Scientist: What are we starting from, and how does it sit?

The target, a DUF6630 domain-containing protein from Bacillota: MTEEEIVPIIFKKSDEIEAILNYSESASIYTSILKYGLSTKNFLYVDFKGEENYEITNYILDYEFSHQLELASLDELEDLDTFEYEVLPEKIKEVNKVLSTKGFGLFSYPTEGDFYALFIAKLEDKAKLLQVELLEDEYIPYKERFIQYFS

The starting minibinder, 64 residues long: MSELEKLEEELEGRIKEAIEAIEETKESGEMSEEEKKEKIDFLLKMIPIWINHFLKQVIRLEQQ

Co-folded model of the target and the binder:
Amino acid sequence: MTEEEIVPIIFKKSDEIEAILNYSESASIYTSILKYGLSTKNFLYVDFKGEENYEITNYILDYEFSHQLELASLDELEDLDTFEYEVLPEKIKEVNKVLSTKGFGLFSYPTEGDFYALFIAKLEDKAKLLQVELLEDEYIPYKERFIQYFS
Amino acid sequence: MSELEKLEEELEGRIKEAIEAIEETKESGEMSEEEKKEKIDFLLKMIPIWINHFLKQVIRLEQQ
């Protein structure tokens, strides 16, 4: 599994996939994916201490709209909005209890800081997503060089 | 910008995008009539869900 092979798993539109893959001529694939995901809001960028203004449930709704899917009921969205947590992985685990019942998950794309770059993808692709080492820096903890799934 | 103003802008944006998507779907030359109906029905279903979710968020902000 190569870095280029995860692009169509994360991004659905063919023009997005082509733009990212052709961009690699001037930057690494890791950087191209991250910059594109953040700039187009395909990735939700959240501090490790937590979201602001219900960003996560709103992101779920935006994903449902963009992909014509129903992933969370109103009661589930309310339960997520009232869930108290201290660090973002706690919230991600709660989200994944909801999304996993529909065969989806909330994943974290590696960053080099105290922020999470979150995206939704199918659980059938989890093994492919998690096995790609995206950062090759010995000073980054090994697990943080990969896409992560908290459950 | 206040937390409420941010929530209002997100809702307004979603509704505008949904209305635009409905109009584009109606005029599509690439979709069957069944595909158009399914997409429009989905978009119309989502708008009340977004409004209800927004109202619950507003109520929580007022209780803080």

Colleague: All the structures and binding outcomes here are predictions, not measurements. The binder lies mainly on its second helix, which runs from target Q68 and L69, past F65 and L61, to Y54. From the first helix, E17 and A18 touch target F65, and R14 forms a salt bridge with target D62.

Scientist: What does M46F do, in the second helix?

Colleague: It is predicted to strengthen binding greatly, and becomes the parent. Methionine only grazes target L61 and E64, while phenylalanine rests against both and adds F65. The broad, rigid ring probably fills this largely nonpolar patch better.

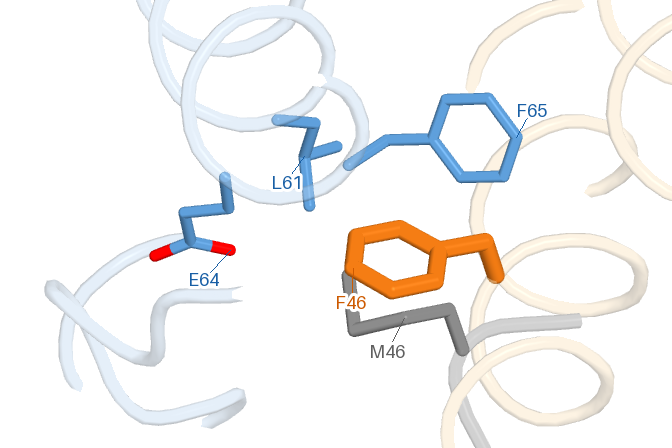
M46F beside target L61, E64 and F65, with the old side chain gray, the new one orange and target residues blue. These views use one predicted model apiece and draw its polar contacts as dashes; the discussion ignores those that don't recur across predictions.

Scientist: And F42H, a turn earlier?

Colleague: It scores far below the parent. Histidine keeps target Q68 and hydrogen-bonds to the E64 backbone, but loses the phenylalanine's contacts with L69 and E70. The polar bond seems a poor trade for that packing.

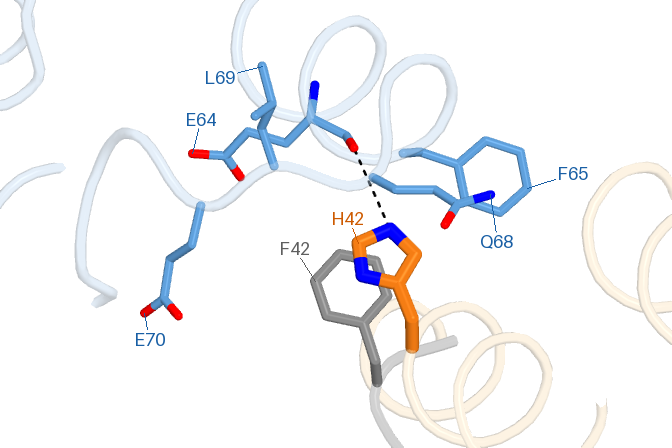
F42H among target E64, Q68, L69 and E70.

Scientist: How does I49L fare, midway along that helix?

Colleague: It comes out ahead in the prediction and is carried forward. Isoleucine touches target L61 and L74, and leucine only L61. However, binder W50 gains contact with target L61 and a hydrogen bond to D62, so the different branching may let its neighbor settle better.

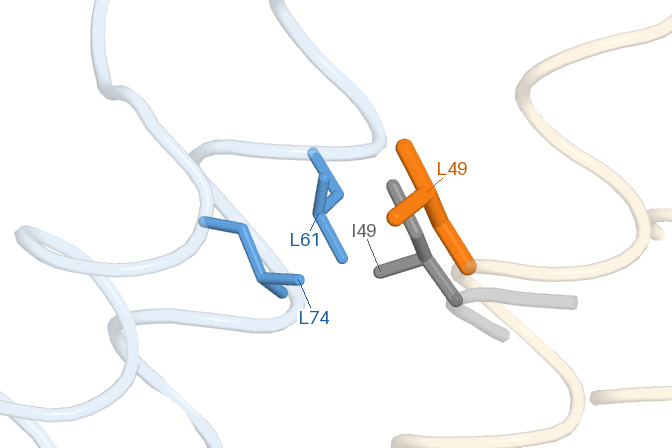
I49L with target L61 and L74.

Scientist: What about L61A, near the binder's own C-terminus?

Colleague: The prediction is essentially unchanged, and the parent stays. Either side chain merely brushes target N53, so there seems little to lose.

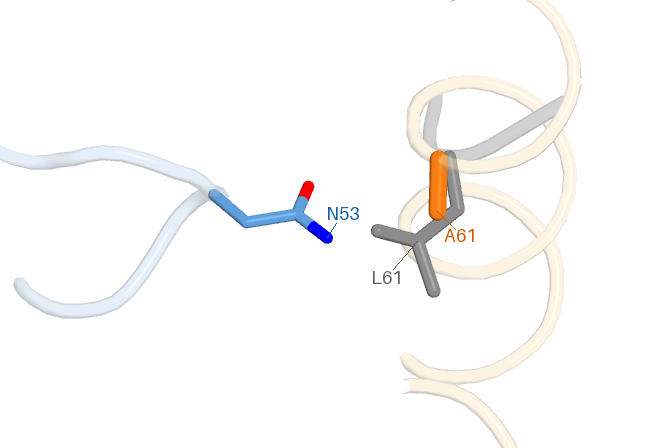
Binder swap L61A near target N53.

Scientist: Suppose F46K and H53W come together in the second helix.

Colleague: The pair is computed to be unfavorable. Lysine trades the ring's packing against target E64 and F65 for a salt bridge to E64 and a hydrogen bond to the L69 backbone. Tryptophan loses histidine's hydrogen bond to target T57 and makes one to the Y54 backbone. Lost aromatic packing is a plausible cost, but neither swap can be blamed alone.

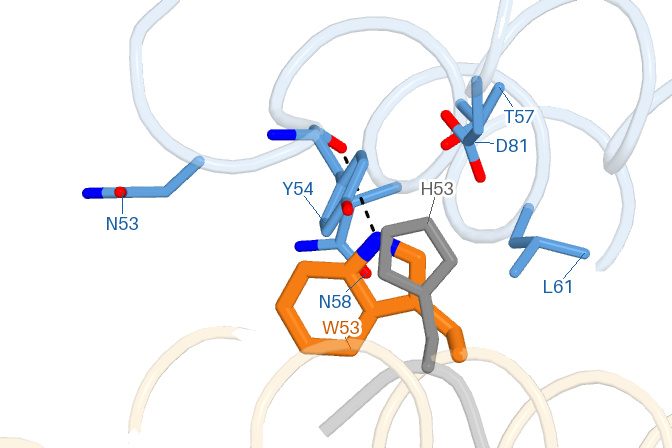
H53W among target Y54, T57, N58 and L61.

Scientist: And E17D, in the first helix?

Colleague: It scores level with the parent and is not kept. Both acids lie against target F65, so the extra methylene appears dispensable.

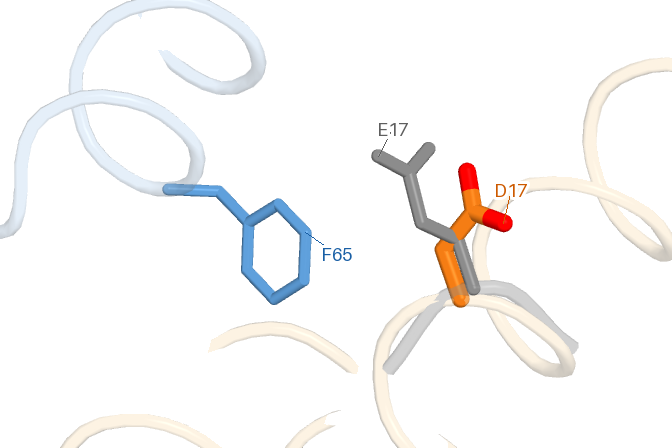
E17D beside target F65.

Scientist: What happens with Q57I, late in the second helix?

Colleague: Predicted binding holds steady, and glutamine stays. Isoleucine gives up the hydrogen bonds with target N53 but still lies against N53 and Y54. Packing may matter more here than those bonds.

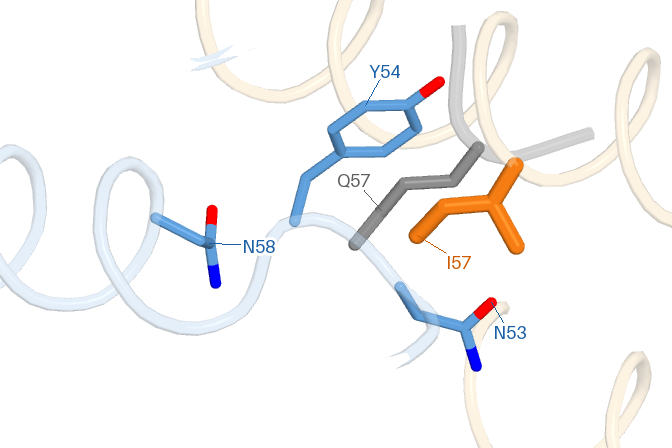
Q57I with target N53, Y54 and N58.

Scientist: How about R14V, in the first helix?

Colleague: It is predicted to weaken binding. Valine is short and uncharged, so the salt bridge to target D62 disappears. The binder also shifts, and its W50 loses target D62 and F65. This suggests that arginine helps position the binder's aromatic residues.

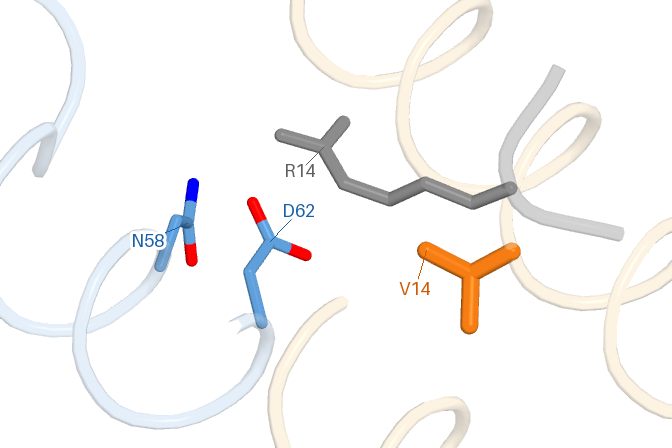
R14V near target N58 and D62.

Scientist: And the same swap toward the end of the second helix, R60V?

Colleague: It ties with the parent in the prediction and is not adopted. Arginine touches target N53 and Y54 and hydrogen-bonds to the E52 backbone, while valine keeps only N53. Those extra contacts may be expendable, or offset by a new hydrogen bond from binder H53 to target D81.

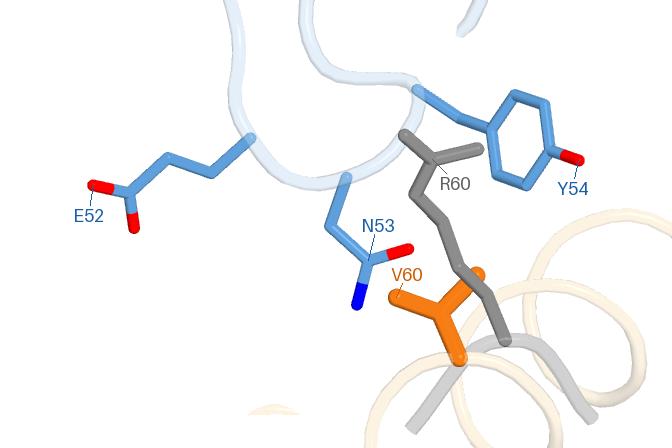
R60V beside target E52, N53 and Y54.

Scientist: What of F42Y with R60L, at opposite ends of the interface?

Colleague: That variant comes out behind in the prediction. Tyrosine hydrogen-bonds to the target backbone at E64 and L69, but loses phenylalanine's packing against L69. Leucine keeps target N53 and Y54 without the bond to E52. The tyrosine's trade resembles F42H, though the two swaps' effects cannot be separated.

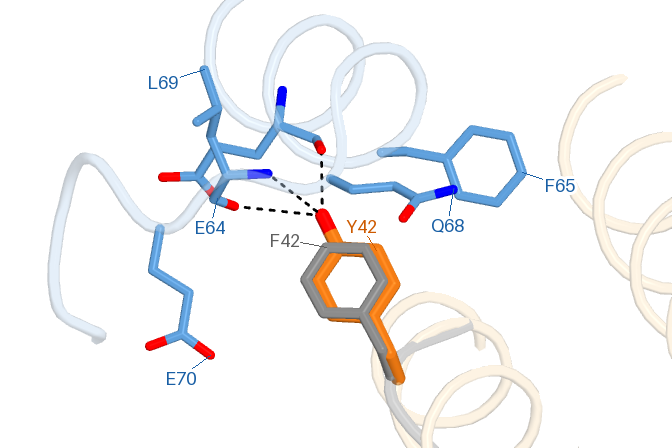
F42Y among target E64, Q68 and L69.

Scientist: And Q57W with R60N, a turn apart?

Colleague: Together they score far below the parent. Both new residues hydrogen-bond to target N53, tryptophan reaches E55, and asparagine keeps the bond to the E52 backbone. Yet neither touches target Y54, as both old residues do. Leaving that ring uncovered may be the cost.

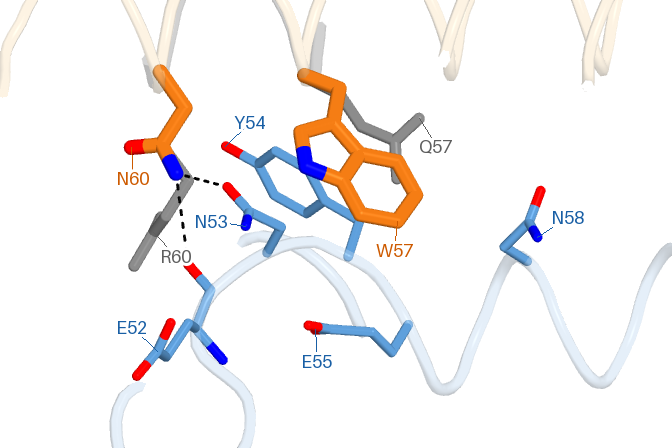
Q57W and R60N with target E52, N53, Y54 and E55.

Scientist: What does Q57L do by itself?

Colleague: It is computed to be unfavorable. Like isoleucine, leucine loses the hydrogen bonds with target N53, and in both variants binder H53 loses target T57 and L61. But leucine also lets go of target Y54, which may explain the difference.

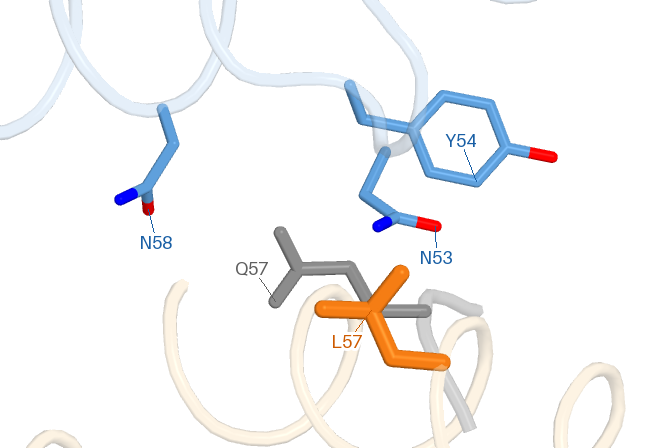
Q57L near target N53, Y54 and N58.

Scientist: How does A18M fare, in the first helix?

Colleague: It makes no real difference to the prediction, so alanine stays. Both residues touch target F65. With methionine, binder E17 loses that ring and W50 loses target L61 and D62, while binder K39 gains target Q68. The bulk seems just to redistribute contacts.

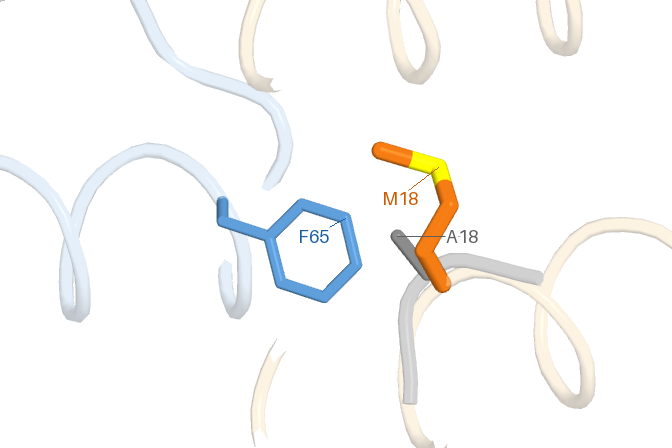
A18M beside target F65.

Scientist: And F46L?

Colleague: It is predicted to weaken binding sharply. Leucine keeps target F65 but loses E64, and binder A18 also parts from F65. Since methionine scores far below phenylalanine too, the site probably wants the ring's size and shape, beyond hydrophobicity alone.

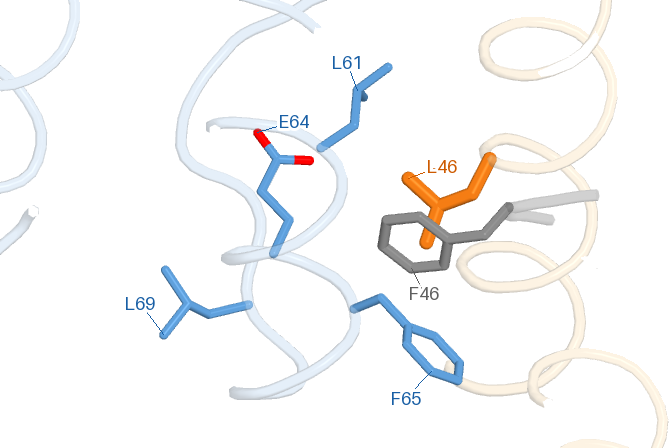
F46L with target L61, E64, F65 and L69.

Scientist: What about L7N, early in the first helix?

Colleague: It scores below the parent. Both residues hardly reach target N53, so their direct contacts don't explain it. Asparagine is a poor helix former and might unsettle the fold, which would fit binder H53 losing target L61 and binder Q57 losing a hydrogen bond to target N53.

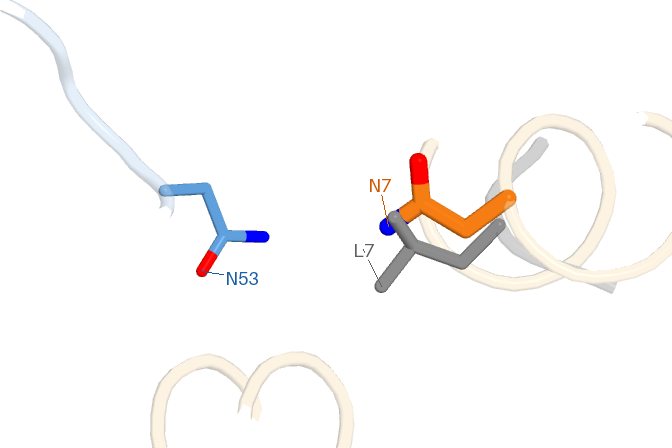
L7N near target N53.

Scientist: And R60Y?

Colleague: It comes out behind in the prediction. Tyrosine keeps target N53 and the bond to the E52 backbone, but leans on E52 in place of Y54. Valine loses Y54 without penalty, so that loss is not explanation enough. Perhaps the bulky ring fits this loop poorly.

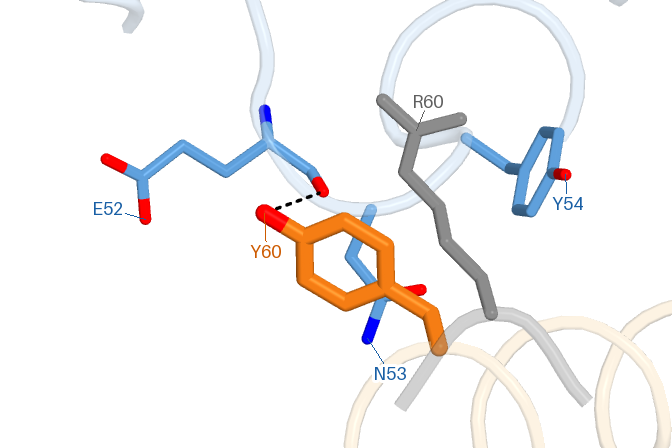
R60Y beside target E52, N53 and Y54.

Scientist: What happens with K6R in the first helix and H53L in the second?

Colleague: The pair is computed to be favorable and becomes the parent. Neither residue at binder position 6 makes lasting contact with the target. Leucine keeps histidine's packing against target Y54, T57 and N58, but drops L61 and the hydrogen bond to T57. Binder R60 also moves its hydrogen bond from target E52 to Y54. A nonpolar, helix-friendly leucine may suit this spot, but no variant isolates it.

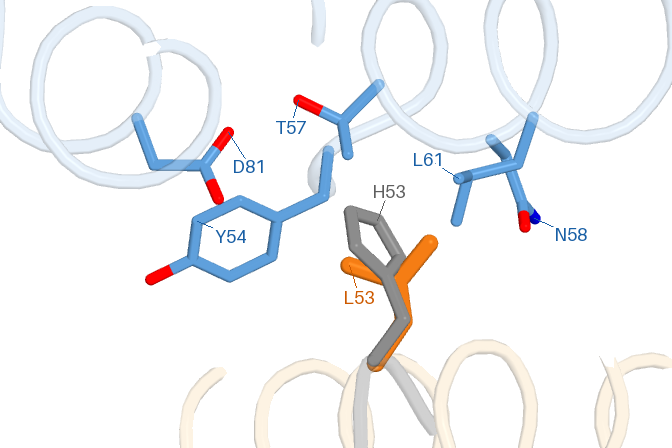
H53L among target Y54, T57, N58 and L61.

Scientist: Which design is best overall?

Colleague: The one carrying K6R, M46F, I49L and H53L. It scores far above the start, and its interface is predicted with confidence.

Its sequence: MSELERLEEELEGRIKEAIEAIEETKESGEMSEEEKKEKIDFLLKFIPLWINLFLKQVIRLEQQ

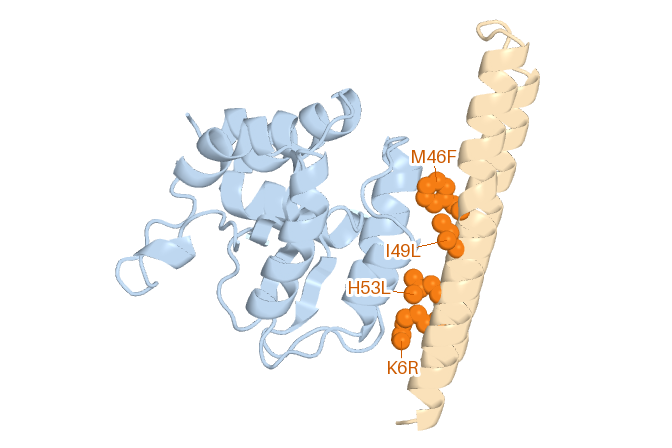
The whole final complex, with the target pale blue, the binder pale orange and side chains that differ from the start as orange spheres.

Scientist: So what does this target want from a binder?

Colleague: The predictions favor nonpolar cover for the target helix bearing L61 and F65. That means phenylalanine at binder position 46, with L49 and W50 alongside, and another phenylalanine at 42 against target Q68 and L69. They also favor arginine at binder 14 to pair with target D62. Around target Y54, they favor a residue at binder 57 that stays against the ring, and leucine at binder 53, at least together with K6R.

Binder positions 17, 18 and 61 tolerate the swaps tried, and 60 accepts valine. The predictions argue against a non-aromatic residue at 46, asparagine at 7, tyrosine at 60, and giving up packing at 42 for hydrogen bonds to the target's backbone.